Substitutions in a nanobody directed at FlhA

The target was the flagellar biosynthesis protein FlhA from Gammaproteobacteria.

Target sequence: MPVITLIPELEQILHQTMQASGGESAGIEPGLAERLQTSLSQATQEQELKGEPAVLLTSGVLRSTLAKFVKNTIPSLRVLSYQEIPDEKQIRIVQAVGN

Starting nanobody, numbered sequentially along the chain: QVQLVESGGGLVQAGGSLRLSCAASRSDISGLSVGWYRQAPGKQRELVADILKSGATLYADSVKGRFTIARDNAKNTAYLQMNSLKPEDTAVYYCNAIDKERGSYQLWGQGTQVTVSS

A model of the two together, with the target as the first chain:
Amino acid sequence: MPVITLIPELEQILHQTMQASGGESAGIEPGLAERLQTSLSQATQEQELKGEPAVLLTSGVLRSTLAKFVKNTIPSLRVLSYQEIPDEKQIRIVQAVGN
Amino acid sequence: QVQLVESGGGLVQAGGSLRLSCAASRSDISGLSVGWYRQAPGKQRELVADILKSGATLYADSVKGRFTIARDNAKNTAYLQMNSLKPEDTAVYYCNAIDKERGSYQLWGQGTQVTVSS
């Protein structure tokens, strides 16, 4: 299964943001939100051009917030948490976003 | 002080194998995901492989089929078996342990050099 991930540093920043905002995606700093949307849109488009699914794999605490964040702007991007991956499954990382 | 220690790096000829180890001495990593990253000079750090606490594994396309990640929770250690090495695999390899549920409690190693000569 091909997946897009976030680099650990970005996940940590987003986790801190979610604690401060109570889980609201509107709490993401606007510049970061713009870069994140651009990066996720580009990664999603790359997967579509290959004829492969676009899946963002993220931490459990970020899953619902990031799903809401992309729902209207990147509707073809599916968001899953690491906990939703079956035990012993082998996953292929196609891109790590956060630079 | 140092929370994770990488070992097993070195110089190897193309087509060869190395096994990297990532050991924790002061923190229990059995509840964490352990990942291997690499960074070549002048390039950004890239994720190579990751093993979740559940045993699920993630691999970069560039190493899939050549590298195998495993963990031994009783020894508080993770391993990266690297086969069919190429000069492009030359980099400093770092291990990282993180709580994927929370996105926090990150532990980093200081890195081990892998050099693959042609």

All structures and binding effects described here were computed, not measured.

The first variant changed binder threonine 57, in CDR2, to glutamine. The threonine had made backbone-to-backbone hydrogen bonds with target Lys89 and Ile91. Predicted affinity stood about level with that of the starting design, which remained the reference, the best design so far. Gln57 only grazed those two residues, while binder Arg45 gained a salt bridge to target Glu9, so a loss in one place may have been offset in another.

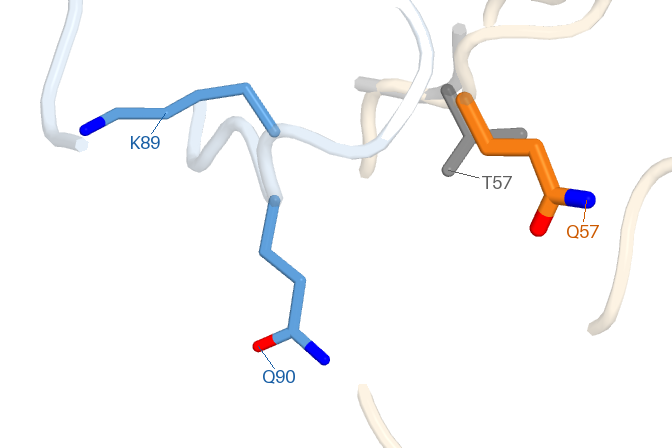
Threonine 57 to glutamine beside target Lys89 and Gln90, with the old side chain gray, the new one orange and target residues blue. Throughout, dashed lines are the polar contacts of just the one model drawn; the text goes by what most predictions agree on, which may be fewer bonds.

The next variant combined threonine 57 to lysine, leucine 58 to isoleucine and, in CDR3, isoleucine 98 to leucine. Next to the backbone bonds of binder Thr57, Leu58 had rested against target Ile91 and Ile93, while Ile98 had no consistent partner. This was predicted to be the weaker binder and was dropped. It could not be placed reliably on the target. A β-branched residue at 58 might fit the hydrophobic surface less well, but the three effects could not be separated.

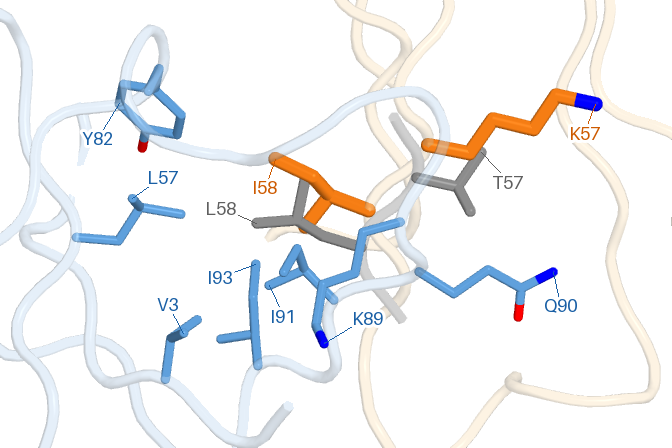
Leucine 58 to isoleucine and threonine 57 to lysine, with target Tyr82, Lys89, Ile91 and Ile93 among the residues drawn.

Binder glycine 55, a CDR2 residue in glancing contact with target Glu88, was changed to glutamate. The variant roughly matched the reference in predicted binding and was not kept. Glu55 stayed just as peripheral, probably too loosely engaged for the two negative charges to matter.

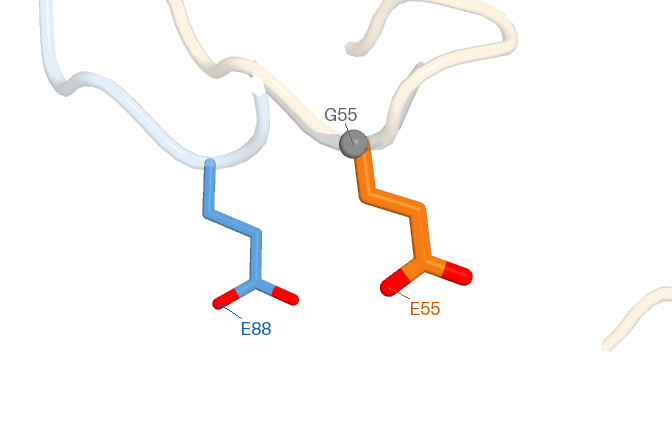
Glycine 55 to glutamate near target Glu88.

In CDR3, glutamate 101 was changed to serine. Its backbone had hydrogen-bonded to the backbone of target Gly60 and Val61, and it had both packed against and hydrogen-bonded to target Gln83. With serine introduced, modelled binding stayed about the same, and the reference stood. Ser101 kept only the backbone bond to Val61, which suggested that the Gln83 contacts contributed little.

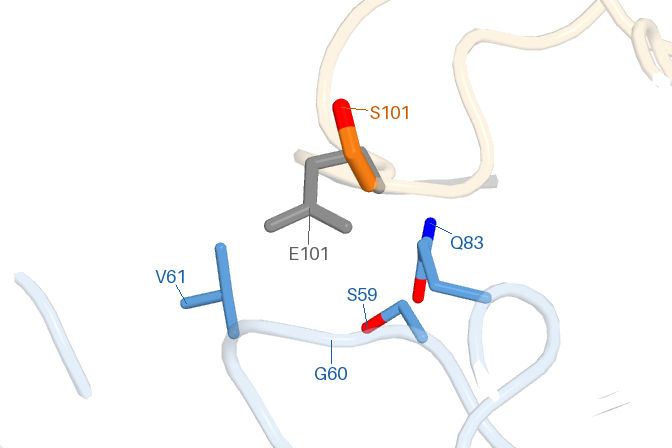
Glutamate 101 to serine, with target Ser59, Gly60, Val61 and Gln83.

The same glutamate 101, with its links to target Gly60, Val61 and Gln83, was then changed to isoleucine. This brought no real shift in predicted binding, so glutamate stayed. Ile101 held the Val61 backbone bond and lay against Gln83, while binder Trp108 lost contact with target Pro8. The position apparently needed neither a charge nor a polar side chain.

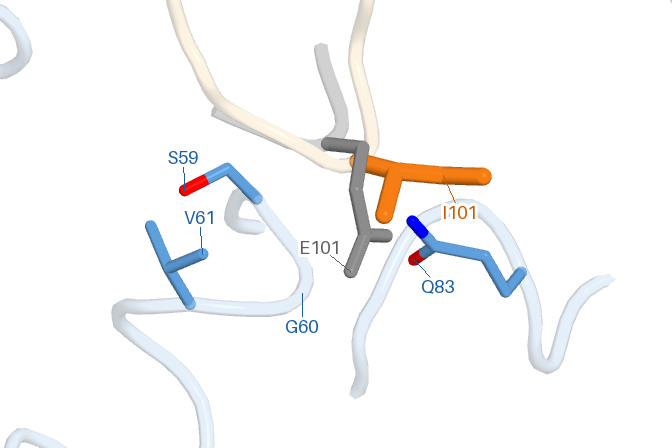
Glutamate 101 to isoleucine, with target Ser59, Gly60, Val61 and Gln83.

Changing glutamate 101 to aspartate kept the charge beside target Gln83 but shortened the side chain by one methylene. The computed interaction was essentially unaffected, and the reference was retained. Asp101 reproduced the contacts with target Gly60, Val61 and Gln83. Every residue tried here shared the backbone bond to Val61, so the main chain seemed to matter more than the side chain.

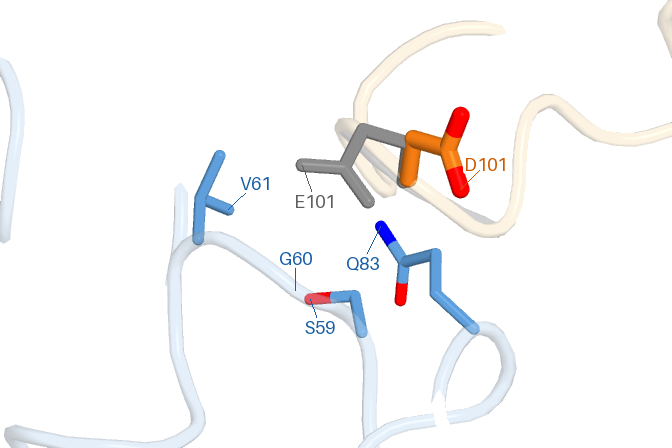
Glutamate 101 to aspartate, with target Ser59, Gly60, Val61 and Gln83.

Leucine 52 to threonine in CDR2 came together with serine 104 to threonine and glutamine 106 to lysine in CDR3. Leu52 had packed against target Tyr82, and Ser104 had brushed target His15. Gln106 had sat on target Pro8, hydrogen-bonding to its backbone and to target Gln12. Predicted affinity stood far below that of the reference, and the set was discarded. No dependable bound structure emerged. Shrinking the hydrophobic partner of Tyr82 could have been costly, as could replacing an amide that both donates and accepts hydrogen bonds with a charged donor, but neither was tested alone.

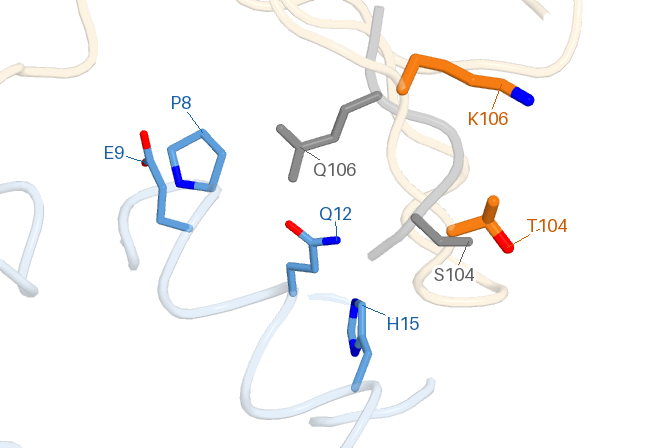
Glutamine 106 to lysine and serine 104 to threonine, with target Pro8, Glu9, Gln12 and His15.

The tyrosine 59 to tryptophan variant was also built from the starting design. This CDR2 tyrosine had lain against target Gln90 while its backbone paired with target Ile91 and Ile93. The variant was predicted to be the stronger binder and became the reference. Trp59 preserved the backbone pairing, although the Gln90 packing was gone, as was that of binder Gln44 against target Asn99. The contacts did not explain the gain; the larger ring may have helped steady the paired segment.

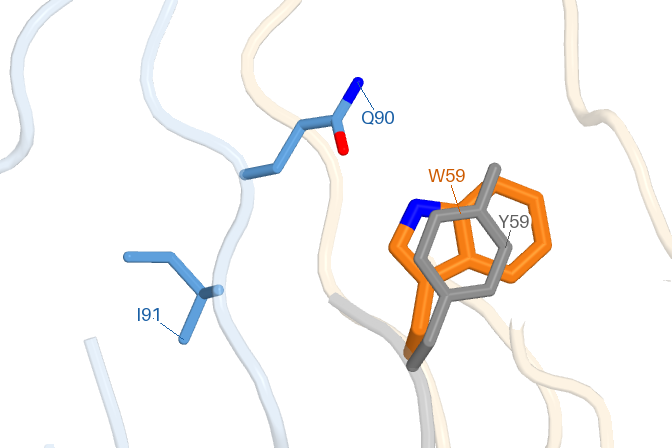
Tyrosine 59 to tryptophan, with target Gln90 and Ile91.

With Trp59 in place, binder leucine 58 was changed to phenylalanine. In this reference the leucine nestled among target Leu57, Tyr82, Ile91 and Ile93. The reference remained by far the better predicted binder. The variant gave no trustworthy binding arrangement. Since phenylalanine is also hydrophobic, shape was the likely problem, with a rigid ring too bulky for a site that accommodated leucine.

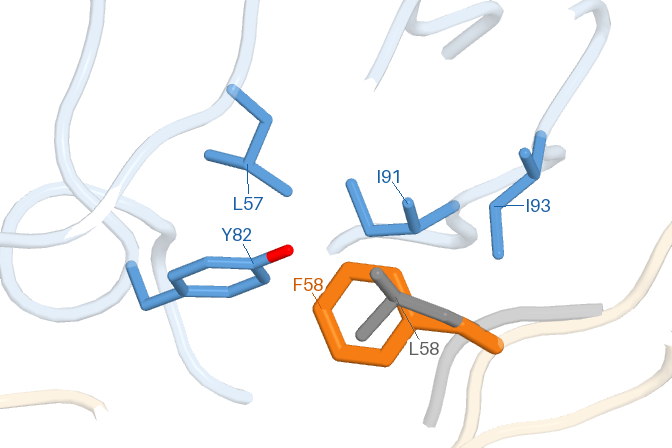
Leucine 58 to phenylalanine among target Leu57, Tyr82, Ile91 and Ile93.

Another variant joined alanine 56 to valine and tryptophan 59 to tyrosine in CDR2 with glycine 103 to tyrosine in CDR3. Ala56 had lightly touched target Ile85, Pro86 and Lys89, Trp59 had paired with target Ile91 and Ile93, and Gly103 had skimmed target Gln12 and His15. With these introduced, predicted binding weakened sharply, and none was carried forward. The complex was too uncertain to read contacts from. Undoing the tryptophan plausibly contributed, though added bulk at two small residues could also have interfered.

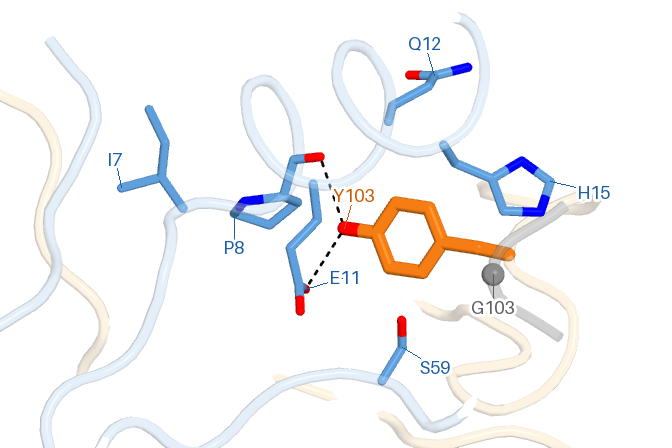
Glycine 103 to tyrosine, with target Pro8, Glu11, Gln12, His15 and Ser59.

Leucine 52 to glutamine, alanine 56 to phenylalanine and lysine 100 to phenylalanine were then made together. Leu52 and the CDR3 residue Lys100 had both leaned on target Tyr82, with Lys100 also bonded backbone to backbone with target Gly60. Ala56 had sat at the fringe of target Ile85, Pro86 and Lys89. The result was a steep decline in predicted binding, leaving the reference unchanged. There was no reliable placement to inspect. Both variants that made position 52 polar fared badly, hinting that Tyr82 needs a hydrophobic neighbour, but each carried other substitutions.

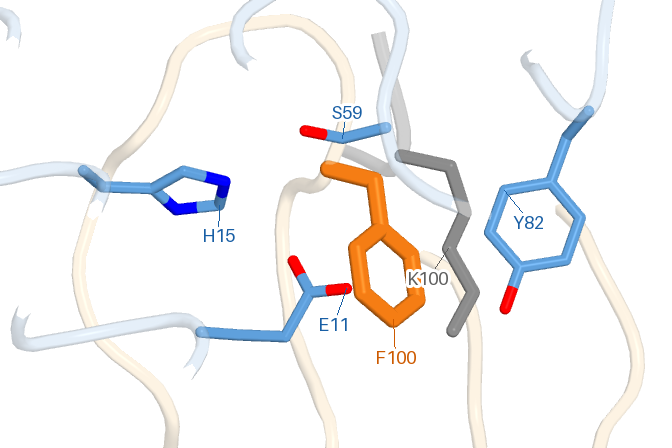
Lysine 100 to phenylalanine, with target Glu11, His15, Ser59 and Tyr82.

Lysine 100 to tyrosine was tried alone, again replacing the residue that met target Tyr82 and Gly60. Interaction with the target was favoured in the prediction, and this variant, carrying Trp59 and Tyr100, became the reference. Tyr100 kept both contacts and also packed against target Ser59. Binder Gln44 regained its packing with target Asn99, while binder Glu101 lost its backbone bond to target Val61. The ring probably offered a broader, less flexible surface than lysine, which also argued against blaming the preceding result simply on an aromatic residue at 100.

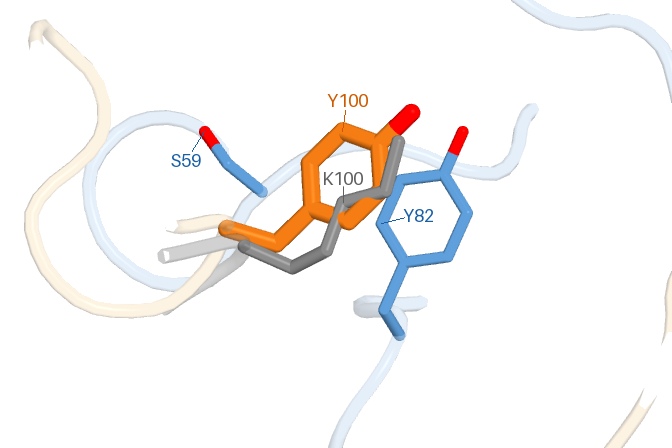
Lysine 100 to tyrosine, with target Ser59 and Tyr82.

Binder glycine 103, whose backbone now hydrogen-bonded to target His15, was changed to leucine. Computed affinity stood about level with that of the reference, which was kept. Leu103 spread across target Glu11, His15, Ser59 and Leu62, and binder Glu101 recovered its bond to target Val61. However, target Pro8 lost its packing with binder Ile98 and its backbone hydrogen bond with binder Gln106. The loop seemed to have traded one set of contacts for another.

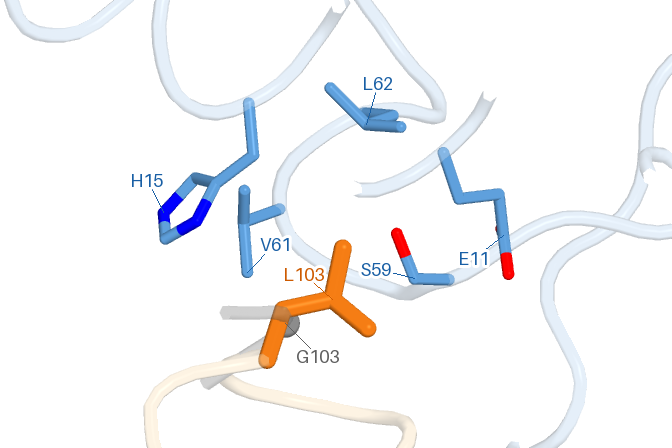
Glycine 103 to leucine, with target Glu11, His15, Ser59, Val61 and Leu62.

A tryptophan 59 to tyrosine variant was built from the Tyr100 reference, in which the Trp59 backbone still paired with target Ile91 and Ile93. It was predicted to be a much weaker binder, so tryptophan stayed. No convincing complex was obtained. This second direct comparison again favoured tryptophan, for reasons backbone bonds alone could not explain. Tyrosine had supported a bound structure in the starting design, so the size of the penalty probably depended on the rest of the binder.

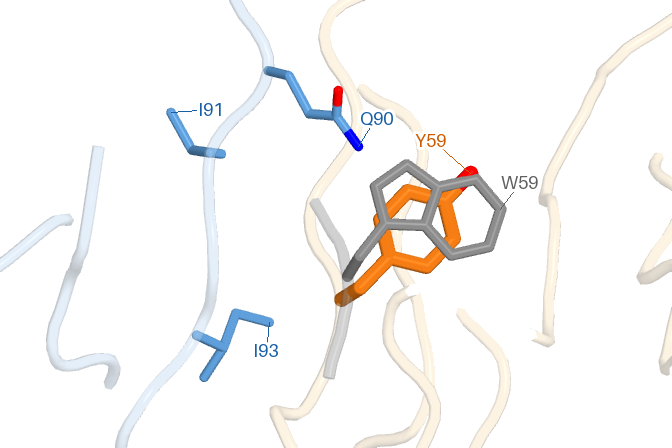
Tryptophan 59 to tyrosine, with target Gln90, Ile91 and Ile93.

Three CDR3 substitutions followed together: tyrosine 100 to lysine, glycine 103 to leucine and serine 104 to glutamate. Tyr100 had contacted target Ser59, Gly60 and Tyr82. The backbones of Gly103 and Ser104 had hydrogen-bonded to target His15, and that of Ser104 also to target Gln12. The variant outperformed the reference in predicted binding and replaced it. Lys100 packed against target Tyr82, Leu103 covered target Glu11, His15, Ser59 and Val61, and Glu104 had no lasting contact. Binder Glu101 gained hydrogen bonds to target Gly60 and binder Leu58 gained packing with Tyr82, while binder Ile98, Gln106 and Trp108 each lost an interaction with target Pro8. Leu103 alone had been neutral and lysine had been inferior to tyrosine, so the gain may have come from the loop settling differently with all three. Glu104 was never tested separately.

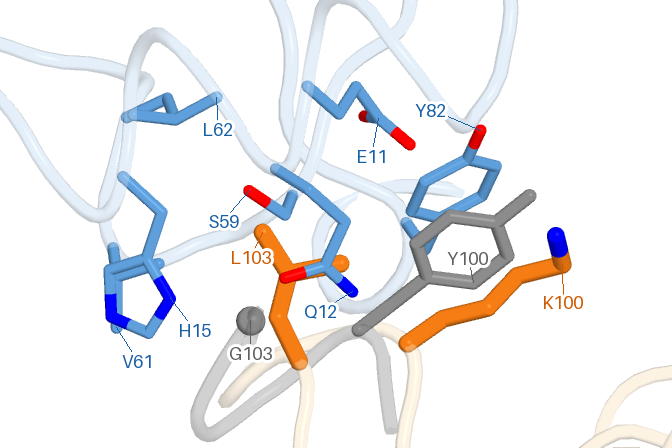
Glycine 103 to leucine and tyrosine 100 to lysine, with target Glu11, His15, Ser59, Val61 and Tyr82.

On that background, binder leucine 58, which lay against target Tyr82, Ile91 and Ile93, was changed to proline. With proline introduced, modelled binding weakened greatly, and leucine was retained. The nanobody shifted on the target, leaving Pro58 just within reach of target Arg92. Binder Ser54 came away from target Asp87, and binder Ala56 and Thr57 lost their packing and backbone bond, respectively, with target Lys89, although binder Trp108 returned to target Pro8. Proline restricts the backbone and lacks an amide hydrogen, so it probably distorted the paired strand as well as removing the leucine's packing.

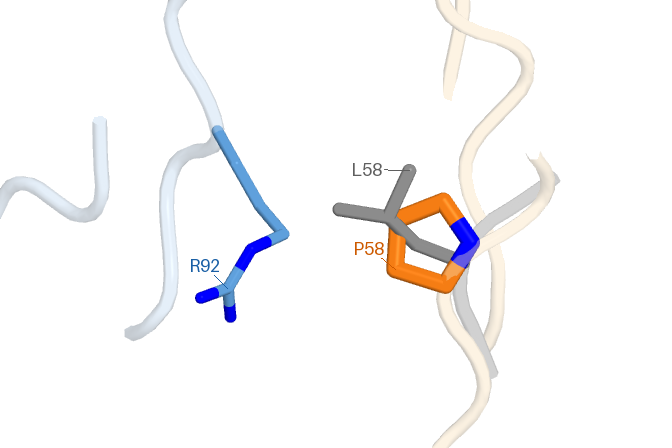
Leucine 58 to proline near target Arg92, with the old binder superimposed on the new pose.

The best design overall carried tyrosine 59 to tryptophan, glycine 103 to leucine and serine 104 to glutamate. It was predicted to bind far better than the starting nanobody, with moderate confidence in the modelled interface.

Final sequence: QVQLVESGGGLVQAGGSLRLSCAASRSDISGLSVGWYRQAPGKQRELVADILKSGATLWADSVKGRFTIARDNAKNTAYLQMNSLKPEDTAVYYCNAIDKERLEYQLWGQGTQVTVSS

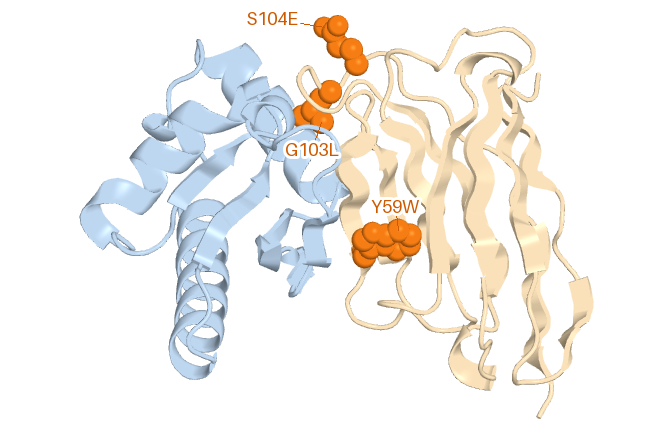
The whole final complex, with the target pale blue, the binder pale orange and side chains that differ from the start as orange spheres.

The predictions favoured a binder whose CDR2 ran alongside target residues 89 to 93, held by backbone hydrogen bonds from positions 57 and 59. They preferred tryptophan to tyrosine at 59, and leucine at 58 against target Tyr82, Ile91 and Ile93. Target Tyr82 was also flanked by binder Leu52 and by position 100, where tyrosine did better as a single substitution but lysine served in the best combination. Position 101 appeared to work through its backbone and tolerated varied side chains, while Leu103 near target His15 was part of a gain only alongside Lys100 and Glu104. Binder framework residues Tyr37, Gln44, Leu47 and Asp61 met target Pro8, Asn99, Ile93 and Arg92, respectively, but were never varied. The clearest things to avoid were phenylalanine or proline at 58 and a return to tyrosine at 59. Polar residues at 52 and larger ones at 56 were also suspect, though only on the evidence of combined substitutions.